Student: The target is a PspA-associated domain-containing protein from Candidatus Nitrosocosmicus franklandus: MNNEIEREFKTVRILGGGQFKIDLDTVKEINQIDNEMVSLLQNNENNETVKKEFDEKIRKIYDKINEKGIKIEFKEITASDIIIPGLDIDLKKARELFKGEGIIDDLY

The starting binder is a nanobody: EVQLVESGGGLVQAGESLRLSCAASGSISTALLAGWYRQPPGKQREGVAAIYFGDEIEYAESVKGRFAISKANAKNTVYLQMNSLRPEDTAVYYCKVQIKSRNYWGQGTQVTVSS

Modelled complex:
Amino acid sequence: MNNEIEREFKTVRILGGGQFKIDLDTVKEINQIDNEMVSLLQNNENNETVKKEFDEKIRKIYDKINEKGIKIEFKEITASDIIIPGLDIDLKKARELFKGEGIIDDLY
Amino acid sequence: EVQLVESGGGLVQAGESLRLSCAASGSISTALLAGWYRQPPGKQREGVAAIYFGDEIEYAESVKGRFAISKANAKNTVYLQMNSLRPEDTAVYYCKVQIKSRNYWGQGTQVTVSS
């Protein structure tokens, strides 16, 4: 008889958009999009098409967090496991942040 | 890997000021968060001040108007100016830097405020 698996949550902050508690399945979904953004930015020059695709993917992360997350009322600074950059990030800064494993470690 | 070393702590009297420094062994220009946390005696660690990527700054309500956080990217250093110190500010102060999903913490520096 298998024991009940203990649920684990991560705290995620969206810069300019609040702080949320999300489950590990949602972390995995967001990480898949994060990896797509890494791939997008590795192969392309700065241009409007790349920026548009980047914005669409980061909006998907936002949408997933808002759909699946529990918003945390914030009156004090709390540690966050994951921080998501704001939508107004330019491609030059985005390439620096989304290098390698992106903004979420792939480690388990 | 980034190492963080805090300095500037000490024993002061209520109403006095201290400036904490946190020297990082690597670049903090792309840090998603650079901030200060504190652990008062017998209590849990709590956030004090943070600078987020894009320069948004947050303060704990208990320190607003008295503490000021700043960052010098050229020196890979985060500062906390603490003015009008009170006995309840007594704590070990920790620097934290978050680069991507990796969190780096300093060893802490003791601040003791006597009445």

How does it sit?

Tutor: The structures and binding effects here all come from computation rather than measurement. Numbering runs sequentially along each chain, without an antibody scheme.

In CDR1, L32 and L33 rest against target I83. In CDR2, Y52 hydrogen-bonds to target R13, E58 forms a salt bridge with that arginine, and F53 lies against target I89, K93 and L97. In CDR3, Q98 and K100 hydrogen-bond to the target's backbone, while S101 and R102 engage target D105. Each mutant is compared with the parent, the best design so far.

Student: Verdict on A50->S?

Tutor: Predicted to be beneficial, so this becomes the parent. The alanine in CDR2 leans on target I77, whereas the more polar serine only grazes it, and binder Y37 leaves I77 too. Meanwhile, binder L32 reaches target I103, and binder K100 gains hydrogen bonds to the backbone of target E96 and L97. The benefit may come indirectly, from how the binder settles.

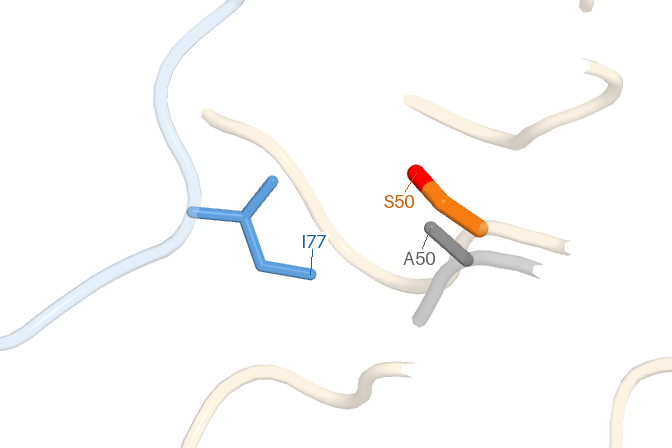
A50->S beside target I77, with the old side chain gray, the new one orange and the target's residues blue. Each close-up shows one of several predicted models, with close polar atoms joined by dashes; a bond that most other predictions lack is treated as absent in the text.

Student: How does F53->L + Q98->F alter the interaction?

Tutor: The predicted interaction is greatly diminished. The smaller leucine gives up phenylalanine's snug fit and merely brushes target L15 and L97. Binder F98 adds target I82 to its contact with I83, but binder Y52 loses I83, and binder K100 loses its bond to target E96. Neither mutation can be blamed alone.

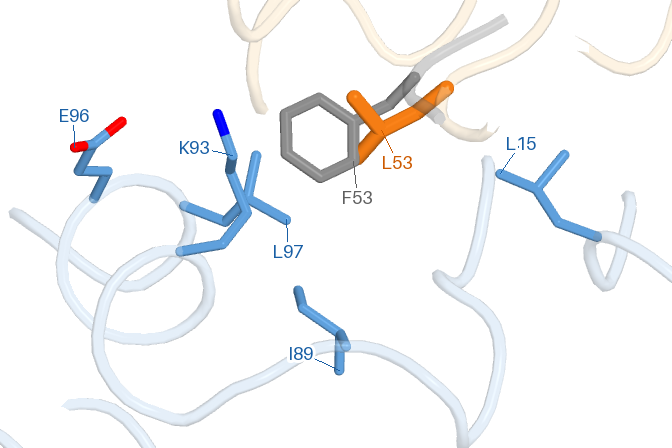
F53->L with target L15, I89, K93, E96 and L97.

Student: Is L32->P + S50->T bad news for binding?

Tutor: Yes, predicted binding suffers badly. The parent's L32 touches target I83 and I103, and its S50 skims target I77, but the mutant cannot be placed reliably. Proline may distort CDR1 while removing a hydrophobic contact, though threonine's share is unknown.

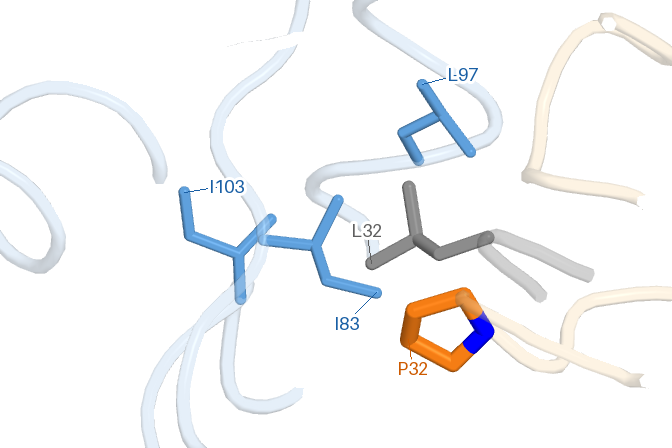
L32->P with target I83, L97 and I103.

Student: Does Y52->N + K100->L retain, exceed or fall short of the parent's binding?

Tutor: It is predicted to fall short, and the binder shifts. Asparagine keeps target L15 but loses tyrosine's contacts with R13 and I83. Leucine lies against target L97 and F98 and bonds backbone to backbone with I83, yet its side chain cannot replace lysine's hydrogen bonds to target E96, L97 and K99. Losing either polar anchor could matter.

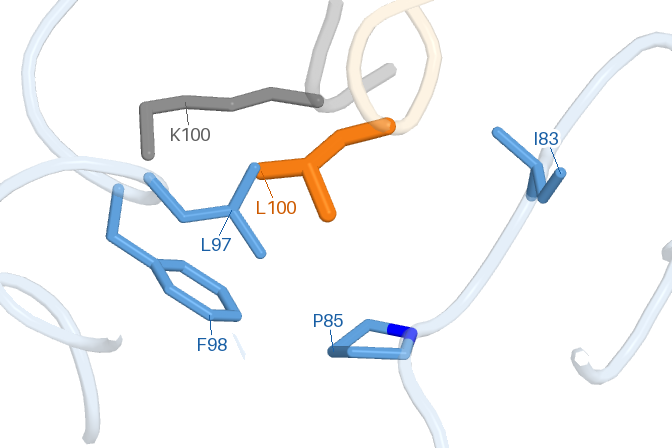
K100->L with target I83, P85, L97 and F98, the old binder laid onto the new pose.

Student: Categorise L33->M: affinity-enhancing, reducing or neutral.

Tutor: Affinity-reducing, by prediction. Methionine sits more closely against target I83 than leucine does, but binder K100 loses its hydrogen bonds to the backbone of target E96, L97 and K99. A closer fit in CDR1 seems to come at CDR3's expense.

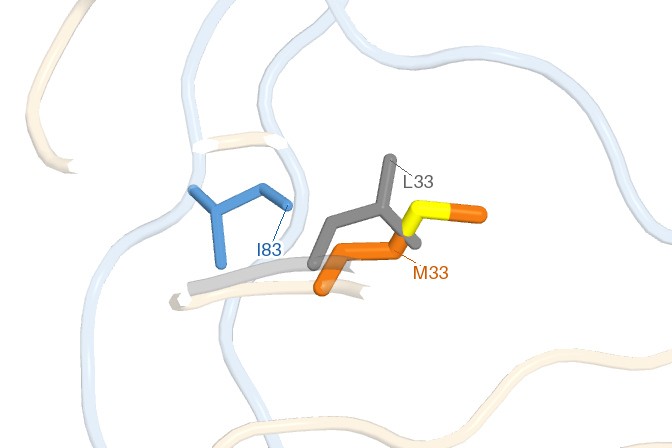
L33->M beside target I83.

Student: Does L33->V bind more tightly or more loosely than the parent?

Tutor: Far more loosely, as modelled. Valine also closes on target I83, and again binder K100 pays, losing its bonds to target E96 and L97 and its contact with E101. In this parent, both a longer and a shorter side chain appear to unsettle CDR3.

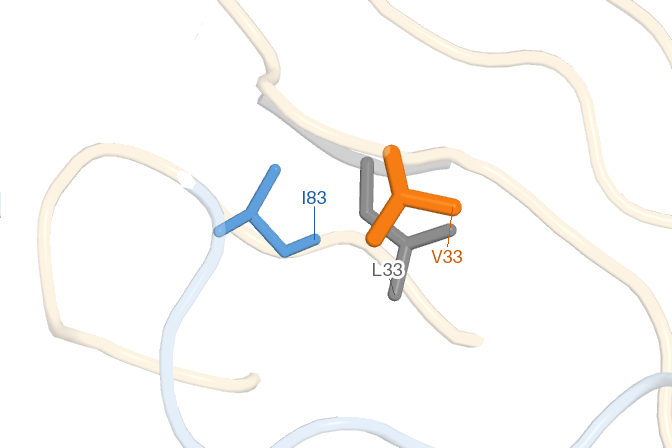
L33->V beside target I83.

Student: Verdict on Y52->P?

Tutor: Strongly detrimental in the prediction, with no dependable bound arrangement. Tyrosine hydrogen-bonds to target R13 and covers L15 and I83. Proline has neither its reach nor its hydroxyl, and may also bend CDR2.

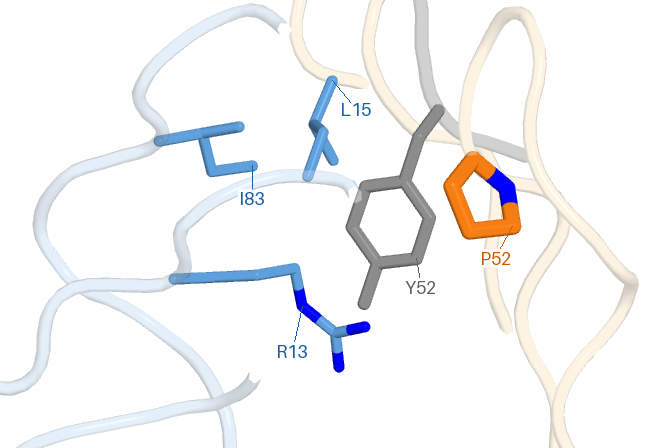
Y52->P with target R13, L15 and I83.

Student: What does E56->D do to the interaction?

Tutor: The computed interaction is sharply diminished. This CDR2 glutamate only skims target L15 and G16, and the shorter aspartate makes no lasting contact. Binder L32 also loses target I103, and binder K100 loses target E96 and E101. With the charge unchanged, the local contacts hardly explain so large a drop.

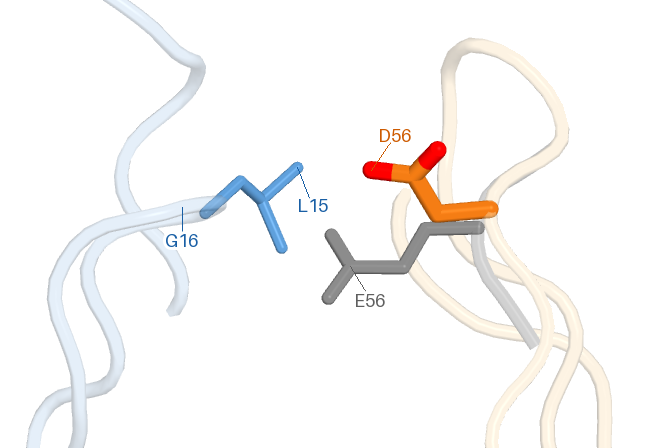
E56->D with target L15 and G16.

Student: Is F53->L + K100->R + R102->I bad news for binding?

Tutor: No, good news: predicted binding rises, and all three carry forward. Leucine keeps target K93 and L97 but loses I89. Arginine retains lysine's hydrogen bond to the backbone of target E96 and lies along L97 and K99. Isoleucine gives up the parent's salt bridge to target E101, while neighbouring binder S101 gains a backbone hydrogen bond with target G102, and binder T30 reaches target K93. CDR3 may be better seated, but no single mutation earns the credit.

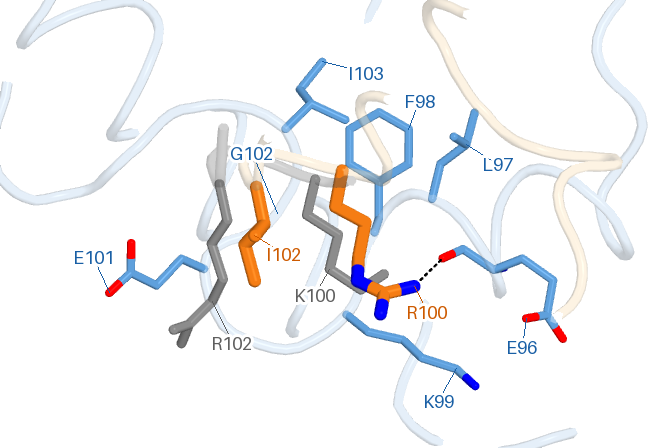
K100->R + R102->I with the target stretch from E96 to I103.

Student: Does binder K96->F retain, exceed or fall short of the new parent's binding?

Tutor: It is expected to fall far short, and no convincing placement emerges. The lysine, at the base of CDR3, scarcely reaches target A79, so lost contact explains little. Perhaps a bulky ring disturbs the loop.

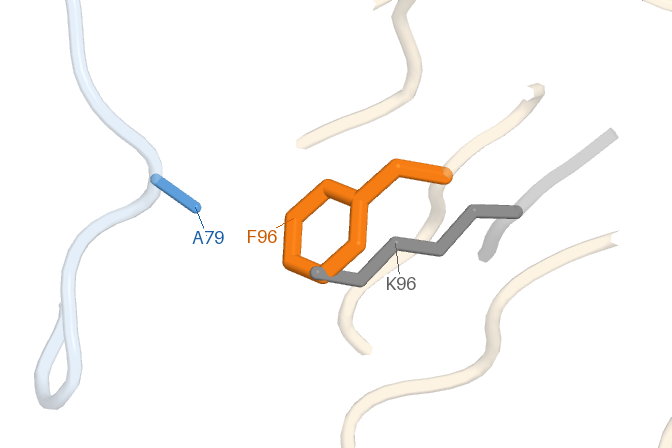
K96->F beside target A79.

Student: How would you categorise S29->G + Y52->E + L53->Y?

Tutor: As strongly affinity-reducing in the prediction, with no trustworthy pose. In the parent, S29 grazes target K93, Y52 bonds to target R13, and L53 meets target K93 and L97. Glutamate might pair with arginine in principle, but it lacks tyrosine's broad ring. Glycine's flexibility or the larger side chain at 53 could also contribute.

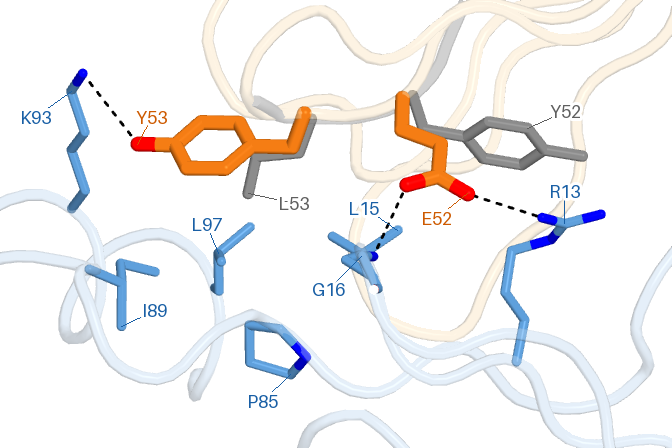
Y52->E + L53->Y with target R13, L15, G16, P85, I89, K93 and L97.

Student: Is binding tighter or looser with L53->R?

Tutor: Much looser, the prediction says, and the binder's position becomes uncertain. Leucine sits against target K93 and L97. Arginine would bring positive charge to a largely hydrophobic patch beside a lysine, a likely mismatch.

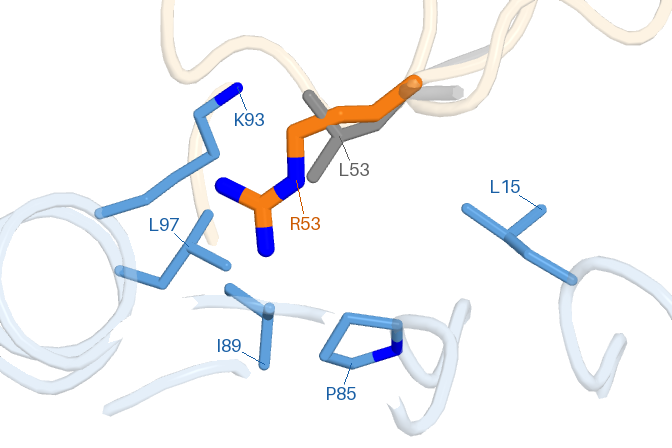
L53->R laid onto the parent's pose, with target L15, P85, I89, K93 and L97.

Student: Verdict on T30->V + Q98->F?

Tutor: Beneficial, as computed, and the pair joins the parent. Valine keeps threonine's contacts with target K93 and E96, while phenylalanine settles onto target I83, which glutamine only brushes. Binder L33 also meets I83, and binder R100 gains a hydrogen bond to the backbone of target L97. Binder L32, Y52 and L53 lose target I103, I83 and L97, respectively. Better hydrophobic cover of I83 may outweigh that, but Q98->F also appears in an earlier losing pair, so its own effect is unresolved.

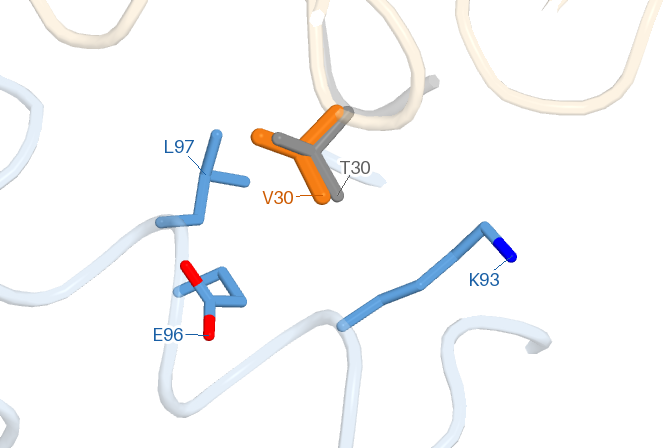
T30->V with target K93, E96 and L97.

Student: How does L33->M alter the interaction in this parent?

Tutor: The predicted interaction is enhanced, and methionine stays. Here leucine rests on target I83 and methionine only grazes it, the reverse of before, so added contact cannot explain the gain. With binder F98 now on I83, a flexible neighbour may fit more easily. The same mutation can help or hurt depending on its surroundings.

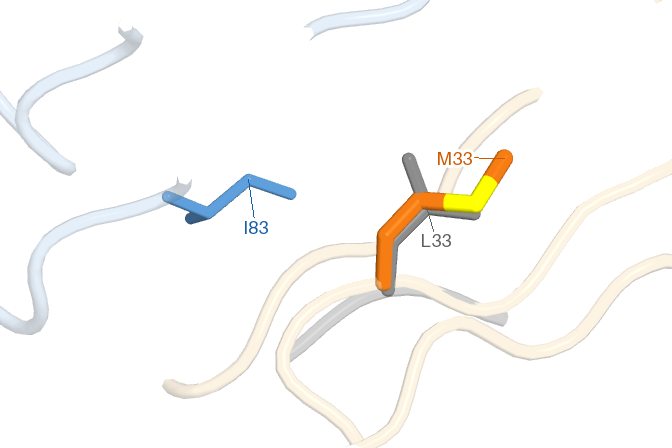
L33->M beside target I83.

Student: Is L32->I bad news for binding?

Tutor: Yes, modelled binding suffers greatly. Isoleucine keeps target I83, P85 and L97 and even adds L15, and binder S29 gains a hydrogen bond to target K93. However, binder V30 leaves K93, and binder R100 loses its bond to target L97. Branching nearer the backbone may nudge CDR1 out of place.

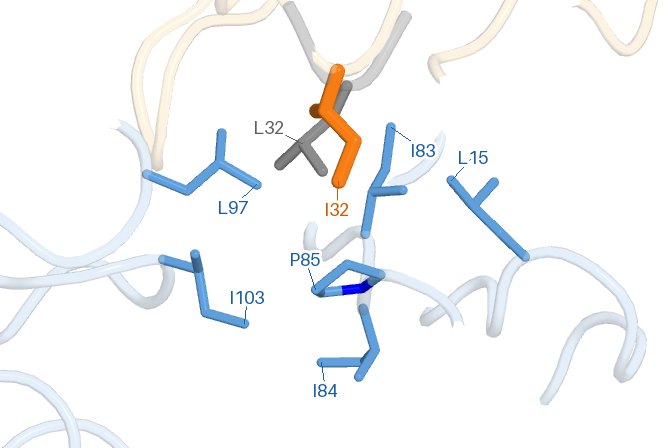
L32->I with target L15, I83, I84, P85, L97 and I103.

Student: Does V30->I retain, exceed or fall short of the parent's binding?

Tutor: It is predicted to roughly retain it, so valine stays. Isoleucine keeps target E96 and loses K93, suggesting that this CDR1 position tolerates a little extra bulk without profiting from it.

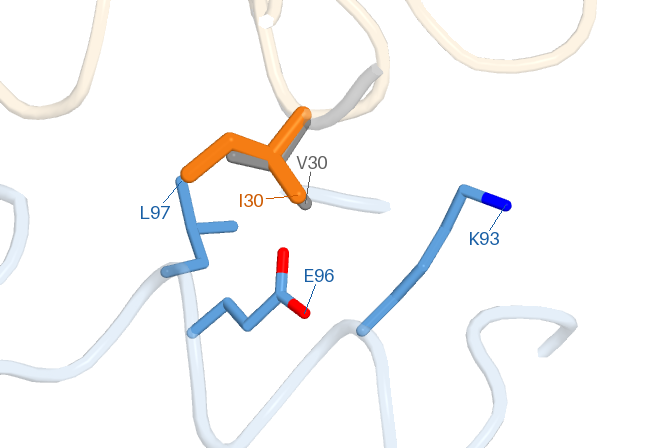
V30->I with target K93, E96 and L97.

Student: Which design is best overall?

Tutor: The one carrying T30->V + L33->M + A50->S + F53->L + Q98->F + K100->R + R102->I, with a confidently modelled interface and far better predicted binding than the start: EVQLVESGGGLVQAGESLRLSCAASGSISVALMAGWYRQPPGKQREGVASIYLGDEIEYAESVKGRFAISKANAKNTVYLQMNSLRPEDTAVYYCKVFIRSINYWGQGTQVTVSS

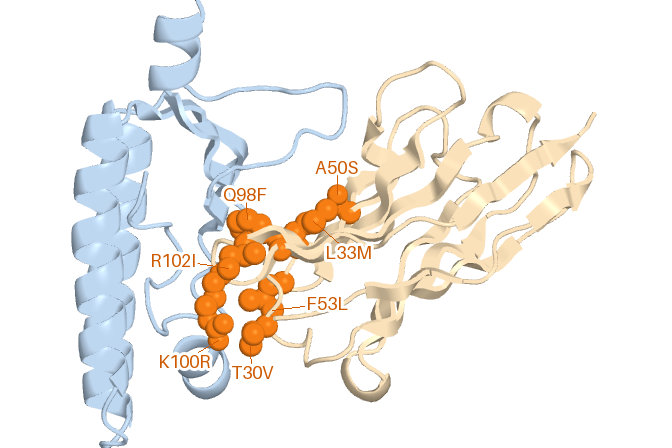
The final complex, target pale blue and binder pale orange, with side chains that differ from the start as orange spheres.

Student: What does this target want from a binder?

Tutor: The predictions favor a hydrophobic centre with polar anchors around it. Binder L32 covers target I83, P85 and L97, and binder F98 joins it on I83, while the nonpolar V30 and L53 flank target K93. Binder Y52 and E58 hold target R13 with a hydrogen bond and a salt bridge. A long hydrogen-bond donor at binder 100 reaches the backbone of target E96 and L97, and the small S101 fits against target I104 and D105.

They disfavor replacing binder L32 or Y52, putting arginine at 53 or phenylalanine at 96, and shortening E56. Methionine at 33 is favored only in the later surroundings. Closer contact in CDR1 is best avoided when it costs binder position 100 its hydrogen bonds to the target's backbone.